# Mutating an antibody Fv against a DUF559 domain-containing protein

The target was a DUF559 domain-containing protein from unclassified Planctomycetota.

Target sequence: MIKLLEQYLGSINESIYNKKRPRAEGTELITSVIQTFAKENQFGFEREVFLGLTRKTNDYKGLIDIIIIKPDGTRYAIEIDSSNKKWSLEKLIHAHNIGYVPVWIRWHTKIKIEIPKHINLINLIKGK

Starting Fv, with heavy chain (HC) and light chain (LC) each numbered sequentially: VH: EVQLLESGGDLIQPGGSLRLSCAASGVTFDDYDMSWVRQAPGKGLEWVSIIDDSGDTYYADSVKGRFTISRDNSKNTLYLQMHSLRAEDTAVYYCARESDVFGMDVWGKGTTVTVSS VL: DIVMTQSPSFLSASVGDRVTITCRASQGDLYYVAWYQQKPGKAPKLLIQAVSTLQSGVPSRFSGSGSGTEFTLTISSLQPEDFATYYCQQNLFSPPTFGQGTKVEIK

Structure prediction before any mutation:
């Protein structure tokens, strides 16, 4: 799943860095490619999913950006970030602990951290 | 040569309000998460609030609803607006910059808030 | 909230001693544990971030290690300028939390 998704995202890598678009539109382009990927492979696709982690510090429920569900029942939790967001990492670690395969899609800014164990990275950073 | 300098600490009555400021120099302020950390006399460090590079704000339970963190990137300045101050808010307040690996790598000198009748 | 518990809370040592401070977390999988040094009347100073990464300008006698729920700061040969209070911190899970501190004093 992850290698195939990475191939789908590779086709738009230059498109997400279009200077005529706001950064938020780059994230939506990535999301739309993941939706197409799920549809073409007959995977389940859900957005903004609550997996039980409440962020006490700002009273918002921690929503996972995208859930992918394979026909065999394997569930993937995907976060898309343009910077190092520790709260996304917190959500992905929680998702792993309750049986999801965590995936972090990074673009725009460089990764200067060691990736937490079990988190699968898809790196779309230009000039990586 | 990154420097942070807090100001606005004062002696104030319970129920009063204060606004703390933190001026940053030698850094591109916009790219960093910024935090407030406090230390009561003779006590340890307590995280108070953070504002991320996207402007999202987060608070400790002890200050939620009473304190508001904000930033003005054009002035390289971080703020903490405090309302409904209590004796337990008495502390030295530090501003700190968060690194890309979530350490607080630059600290100001601190500003003292004393809440006393 | 993740509770960070330091041991010992107080330590008396001589110049040249090897000093080890332990920080235990109430839950595991902490990847971003930091250590700070604070001298009286001064702001904290970052020594170690991400468990073991030494901050620029910090002497190599300082090192960090650990995994799971247990993390250590080691000073291989204590120097006169190292007498201070040391704090561990986790800053991945909300809210960020500090240990209660370890005061290192001259014997």
């Amino acid at each position: 799943m992850i290698k195939l998704l990475e191939q789908y995202l590779g086709s738009i890598n230059e498109s997400i860095y279009n200077k005529k678009r706001p950064r938020a539109e780059g994230t939506e382009l990535i999301t739309s490619v993941i939706q197409t990927f799920a549809k073409e492979n007959q995977f389940g696709f859900e957005r903004e999913v609550f997996l039980g982690l409440t962020r006490k510090t700002n009273d918002y429920k921690g929503l996972i950006d995208i859930i992918i569900i394979k026909p065999d029942g394997t569930r993937y939790a995907i976060e898309i970030d343009s910077s190092n967001k520790k709260w996304s990492l917190e959500k992905l670690i929680h998702a792993h602990n309750i049986g999801y395969v965590p995936v972090w899609i990074r673009w725009h800014t460089k990764i200067k951290i060691e990736i937490p164990k079990h988190i699968n990275l898809i790196n779309l950073i230009k000039g990586k | 040569e990154v420097q942070l300098l807090e100001s606005g600490g004062d002696l104030i009555q319970p129920g009063g309000s204060l606004r703390l400021s933190c001026a940053a120099s030698g850094v591109t302020f916009d790219d960093y998460d910024m935090s407030w950390v406090r230390q009561a006399p003779g006590k340890g460090l307590e995280w108070v609030s953070i504002i991320d590079d996207s402007g999202d704000t987060y608070y400790a339970d002890s200050v939620k609803g009473r304190f508001t963190i904000s930033r003005d990137n054009s002035k390289n300045t971080l703020y903490l607006q405090m309302h409904s101050l209590r004796a337990e808010d008495t502390a030295v307040y530090y501003c700190a910059r968060e690194s890309d690996v979530f350490g607080m790598d630059v600290w100001g000198k601190g500003t003292t808030v004393t809440v006393s009748s | 909230d993740i509770v960070m518990t330091q041991s010992p809370s107080f330590l008396s040592a001589s110049v040249g001693d090897r000093v080890t401070i332990t920080c235990r977390a109430s839950q595991g999988d902490l990847y971003y544990v930091a250590w700070y040094q604070q001298k009286p009347g001064k702001a904290p100073k970052l020594l170690i971030q991400a468990v073991s990464t030494l901050q620029s300008g910090v002497p190599s006698r300082f090192s960090g290690s650990g995994s799971g729920t247990e993390f250590t700061l080691t000073i291989s040969s204590l120097q006169p300028e190292d007498f201070a209070t040391y704090y561990c911190q986790q800053n991945l899970f909300s809210p960020p939390t500090f240990g209660q501190g370890t005061k290192v004093e001259i014997k």

All structures and binding changes described here were predicted computationally, not observed experimentally.

## HC S54Y with LC L92Y, S94R and P95Y

HC Ser54 hydrogen-bonded to target Lys85. LC Leu92 grazed the target's Lys86–Ile93 stretch, and LC Pro95 its Thr57. LC Ser94 lay against target Thr57 and Trp87, its backbone bonding to Glu90.

With these mutations, predicted binding came out far weaker than for the starting sequence. The candidate could not be placed reliably, perhaps because such bulky side chains crowded the interface.

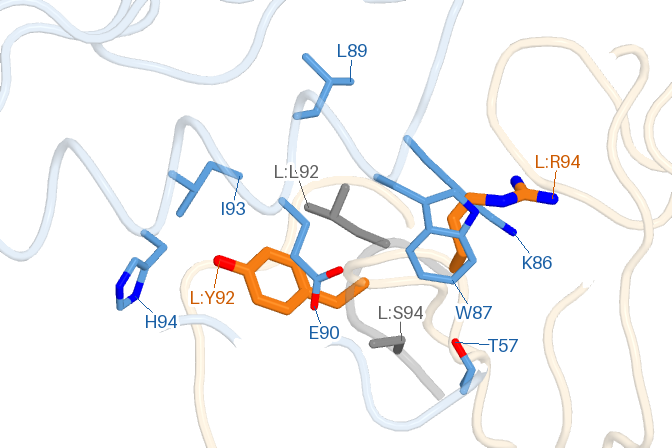
LC S94R and L92Y overlaid on the starting pose near target Thr57, Trp87 and Glu90, with old side chains gray, new ones orange and target residues blue. Here and below, any dashes link polar atoms that lie close in one sampled model; the description keeps to bonds found in a majority of the models.

## LC N91L

LC Asn91, in CDR-L3, hydrogen-bonded to target Lys86.

On taking leucine, the binder was predicted to engage the target better, and this became the parent sequence. LC Leu91 only brushed Lys86, but new packing appeared nearby: HC Val101 replaced HC Asp100 against target Lys112, HC Phe102 reached Ile113, and LC Tyr31 reached Glu114. That resettling may have outweighed the lost bond.

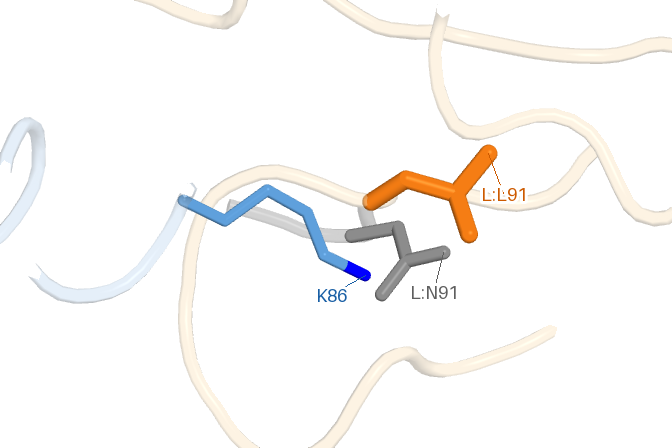
LC N91L beside target Lys86.

## HC S54D with LC S94E

In the new parent, HC Ser54 only skimmed target Lys85, while LC Ser94 hydrogen-bonded to target Arg55.

Modelling suggested better binding, and both mutations were carried forward. HC Asp54 formed a salt bridge with Lys85 and LC Glu94 with Arg55. Matching acids to these basic residues probably outweighed the new glutamate's proximity to target Glu90, though neither mutation was tested alone.

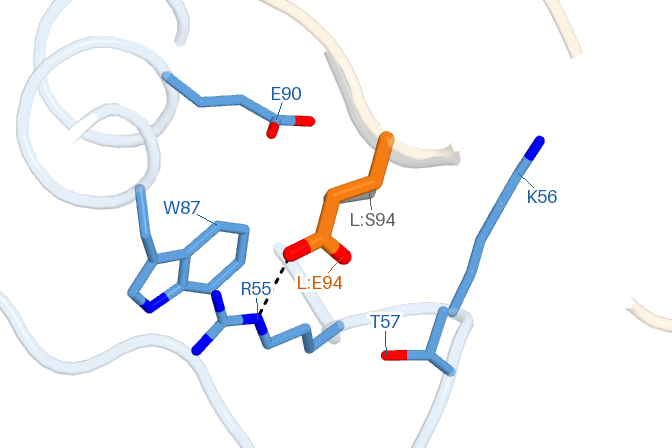
LC S94E among target Arg55, Thr57, Trp87 and Glu90.

## LC Y32L

LC Tyr32, in CDR-L1, rested on target Leu89 and Ile113 and hydrogen-bonded to the Glu114 backbone.

The short version: likely much worse binding. No dependable binding geometry emerged. Leucine has neither the ring nor the hydroxyl, and this parent apparently relied on one or both.

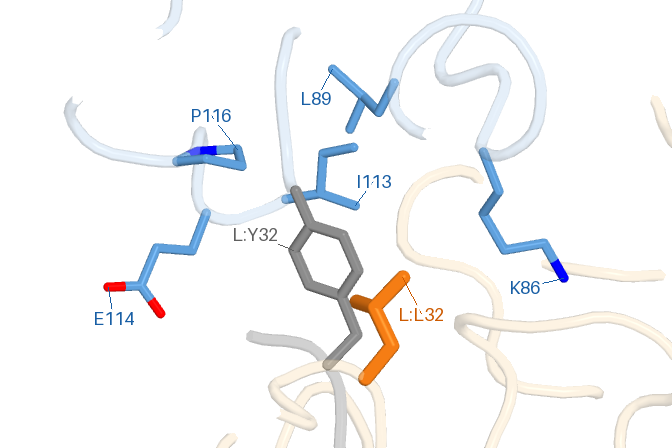
LC Y32L near target Leu89, Ile113 and Glu114.

## LC F93Y

LC Phe93, in CDR-L3, leaned against target Glu90 and Ile93.

In this candidate, predicted recognition of the target was far poorer. The tyrosine kept Glu90 but lost Ile93. Its hydroxyl may have been unwelcome beside that hydrophobic side chain, although this small change hardly explained so large a drop.

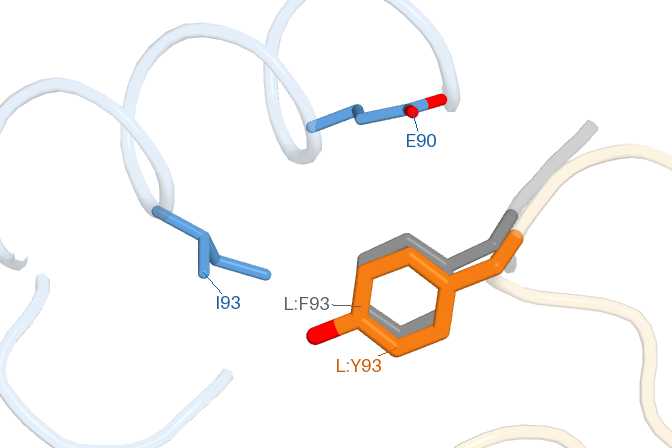
LC F93Y beside target Glu90 and Ile93.

## HC T57D and Y58Q with LC Y32L and L91N

In CDR-H2, HC Thr57 grazed target Asn58, and HC Tyr58 lay across target Arg55 and Thr57, hydrogen-bonding to the arginine. LC Tyr32 held target Leu89, Ile113 and Glu114, while LC Leu91, here reverted to asparagine, brushed Lys86.

Predicted binding came out far stronger, and the candidate became the parent sequence. HC Asp57 bonded through its backbone to Asn58. HC Gln58 kept the packing and hydrogen-bonded to target Thr57. LC Asn91 held Lys86 through both backbone and side chain, whereas LC Leu32 made only glancing contact. HC Asp52 gained a salt bridge to target Lys85, and HC Asp53 engaged Arg23 and Ser83, while CDR-H3 gave up some contacts, including HC Glu98's bridge to Lys86.

The richer polar network plausibly explained the gain, but no single mutation could be credited. Y32L had been costly alone and L91N undid an earlier gain, so both positions seemed to depend on context.

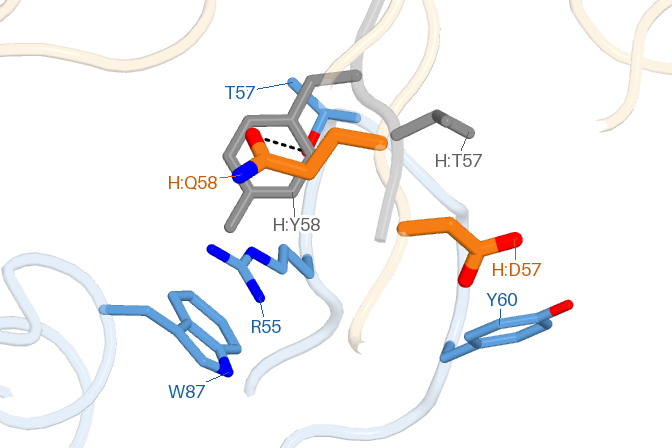
HC Y58Q and T57D near target Arg55, Thr57 and Tyr60.

## HC F102I

HC Phe102, in CDR-H3, nestled against target Asn84, Lys86 and Ile113.

With isoleucine there, engagement was predicted to be impaired. The new side chain merely grazed target Lys112, and HC Asp53 lost Ser83. Fresh hydrogen bonds elsewhere, to target Tyr60 and Asn84, did not compensate. A shorter, branched side chain probably could not span the surface that the ring covered.

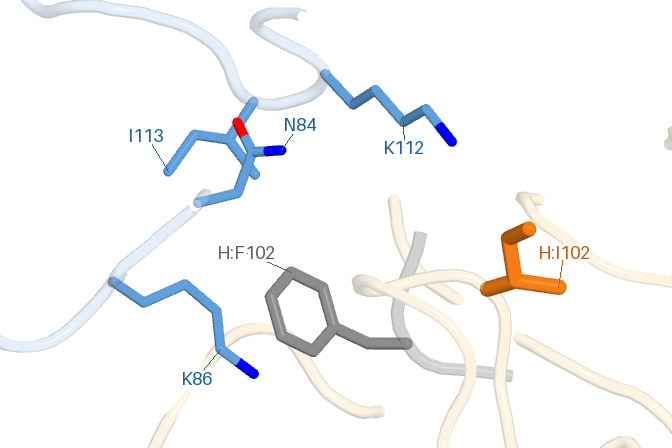
HC F102I among target Asn84, Lys86, Lys112 and Ile113.

## HC D52N and Y59D with LC L92F and P95I

HC Asp52 formed a salt bridge with target Lys85, and HC Tyr59 paired backbone to backbone with target Thr57. LC Pro95 also sat against Thr57, while LC Leu92 skimmed Lys86.

The calculation suggested much poorer binding, with no trustworthy arrangement of the complex. Neutralizing the aspartate and freeing the proline's backbone were both plausible causes, but could not be separated from the other changes.

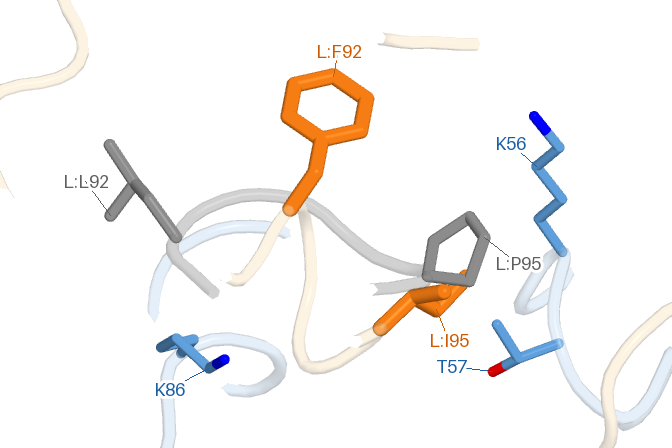
LC L92F and P95I overlaid on the parent pose near target Lys56, Thr57 and Lys86.

## HC D52L and D57Q with LC Y31K and L92I

HC Asp52 paired with target Lys85, and the HC Asp57 backbone with Asn58. LC Tyr31 rested on target Glu114 and bonded to its backbone, while LC Leu92 lightly touched Lys86.

In brief, binding was likely far worse, and the candidate's position on the target was uncertain. Removing acids and adding a lysine may have suited this largely basic surface poorly.

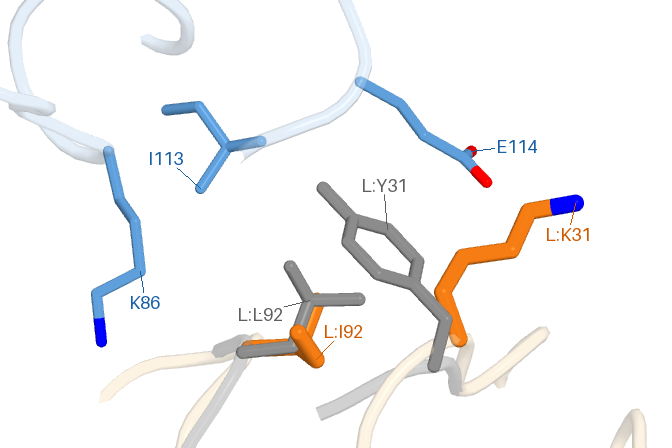
LC Y31K and L92I overlaid on the parent pose near target Lys86, Ile113 and Glu114.

## HC Q58N and F102Q with LC N91D and L92K

HC Gln58 contacted target Arg55 and Thr57, and HC Phe102 covered Asn84, Lys86 and Ile113. LC Asn91 hydrogen-bonded to target Lys86, which LC Leu92 just reached.

Predicted recognition was much poorer, and no convincing complex resulted. Losing the ring while placing a lysine near Lys86 may have undermined that patch, despite the added aspartate.

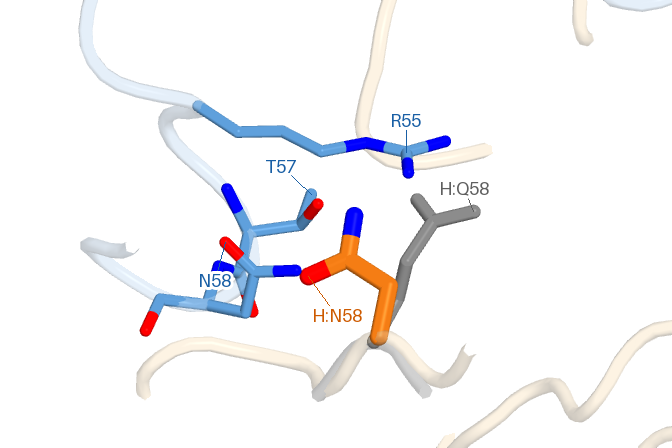
HC Q58N overlaid on the parent pose near target Arg55, Thr57 and Asn58.

## HC F102S

This candidate exchanged the ring lying on target Asn84, Lys86 and Ile113 for a small polar side chain.

Computed binding came out far weaker than for the parent sequence. HC Ser102 made no lasting contact, and LC Asn91 lost a hydrogen bond to Lys86. The ring probably both supplied packing and steadied that lysine.

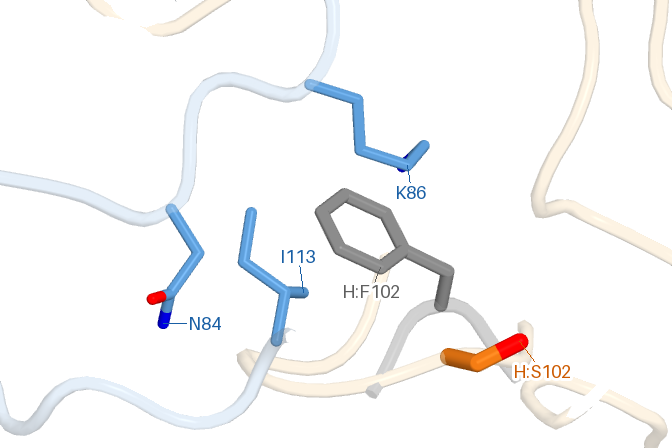
HC F102S near target Asn84, Lys86 and Ile113.

## LC P95M

LC Pro95, in CDR-L3, sat against target Thr57.

With methionine, engagement was expected to be severely impaired. The Thr57 contact survived, so contacts did not explain the result. Proline may have mattered mainly for shaping the loop.

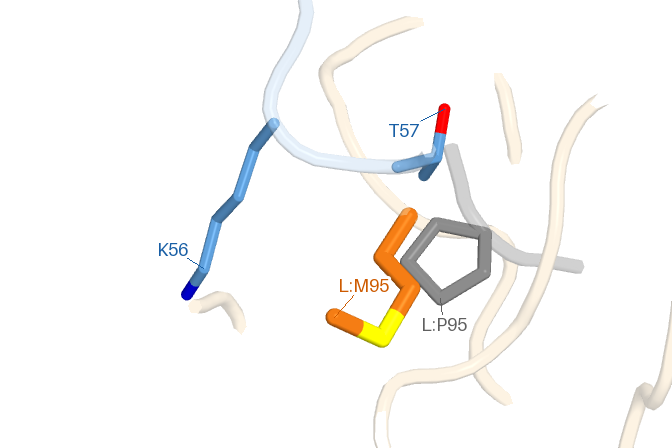
LC P95M beside target Lys56 and Thr57.

## HC D31W, D100E and F102K with LC P95G

HC Asp31 and Asp100 formed salt bridges with target Arg23 and Lys112, respectively. HC Phe102 covered target Asn84, Lys86 and Ile113, and LC Pro95 met Thr57.

Modelling pointed to far poorer binding. HC Trp31 lay against target Pro22, Arg23 and His108, and HC Lys102 bonded to the Asn84 backbone, but HC Glu100 and LC Gly95 made only faint contact. HC Asp54 also approached the like-charged target Asp81. The new contacts apparently could not replace the lost salt bridges and packing.

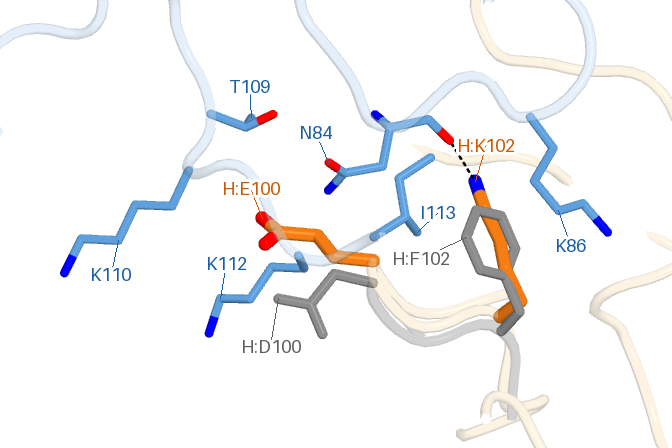
HC D100E and F102K near target Asn84, Lys86, Lys112 and Ile113.

## HC Q58W with LC Y31R

HC Gln58 lay on target Arg55 and Thr57, bonding to the latter, and LC Tyr31 held target Glu114.

The upshot was likely much worse binding, without a well-defined complex. Tyrosine had been tolerated at HC 58, but tryptophan may have been too large, or the arginine may have been a poor substitute for the LC ring.

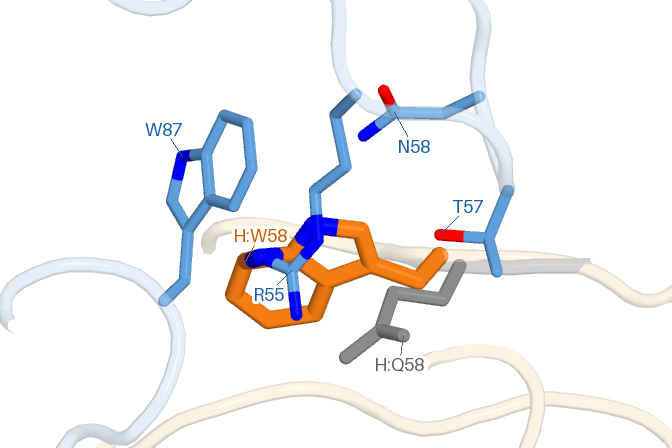
HC Q58W near target Arg55, Thr57, Asn58 and Trp87.

## HC F102M with LC Y31F, L92F and E94D

HC Phe102 spanned target Asn84, Lys86 and Ile113. LC Tyr31 bonded to the target Glu114 backbone, LC Leu92 grazed Lys86, and LC Glu94 paired with Arg55.

Predicted recognition was far poorer. HC Met102 retained only Lys86, and LC Phe31 kept packing but lost its hydrogen bond. LC Phe92 reached target Leu89 and Ile93, and LC Asp94 bridged Arg55 and Lys86. However, HC Asp52 and Asp54 both released target Lys85, which suggested that the local gains came at CDR-H2's expense.

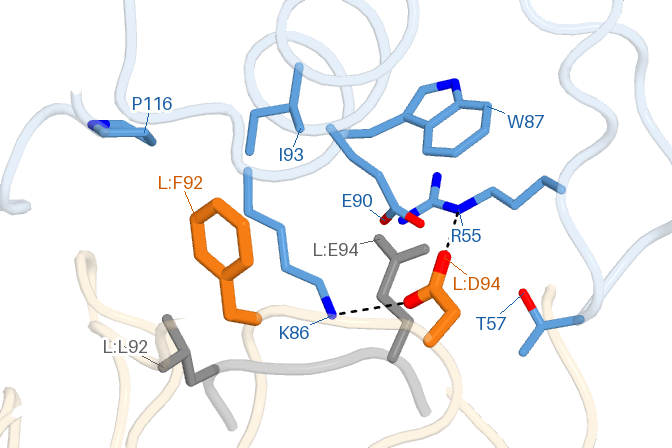
LC E94D and L92F near target Arg55, Lys86, Glu90 and Ile93.

## What the predictions favored

The best design was the sixth candidate, carrying HC S54D, T57D and Y58Q with LC Y32L and S94E. Its interface was modelled with confidence, and it was predicted to bind far better than the start.

Final sequence: VH: EVQLLESGGDLIQPGGSLRLSCAASGVTFDDYDMSWVRQAPGKGLEWVSIIDDDGDDQYADSVKGRFTISRDNSKNTLYLQMHSLRAEDTAVYYCARESDVFGMDVWGKGTTVTVSS VL: DIVMTQSPSFLSASVGDRVTITCRASQGDLYLVAWYQQKPGKAPKLLIQAVSTLQSGVPSRFSGSGSGTEFTLTISSLQPEDFATYYCQQNLFEPPTFGQGTKVEIK

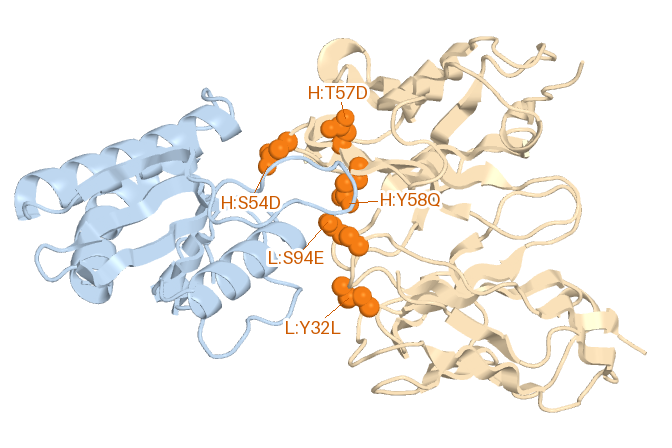
The final complex, with the target pale blue, the binder pale orange and side chains differing from the start as orange spheres.

The predictions favored acids facing the target's basic residues: HC Asp52, Asp53 and Asp54 around Lys85, HC Asp31 at Arg23, HC Asp100 at Lys112 and LC Glu94 at Arg55. The target's Arg55–Asp59 loop suited polar contacts from HC Gln58 and Lys64, plus backbone bonds from HC 57 and 59. Target Lys86 was held by HC Phe102 and LC Asn91, and Glu114 by LC Tyr31.

Single mutations argued most clearly against replacing HC Phe102, LC Pro95 or, in an earlier parent, LC Phe93. Combined mutations argued more tentatively against removing the acids, adding positive charge or crowding CDR-L3. Preferences at LC 32 and 91 appeared to shift with the surrounding sequence.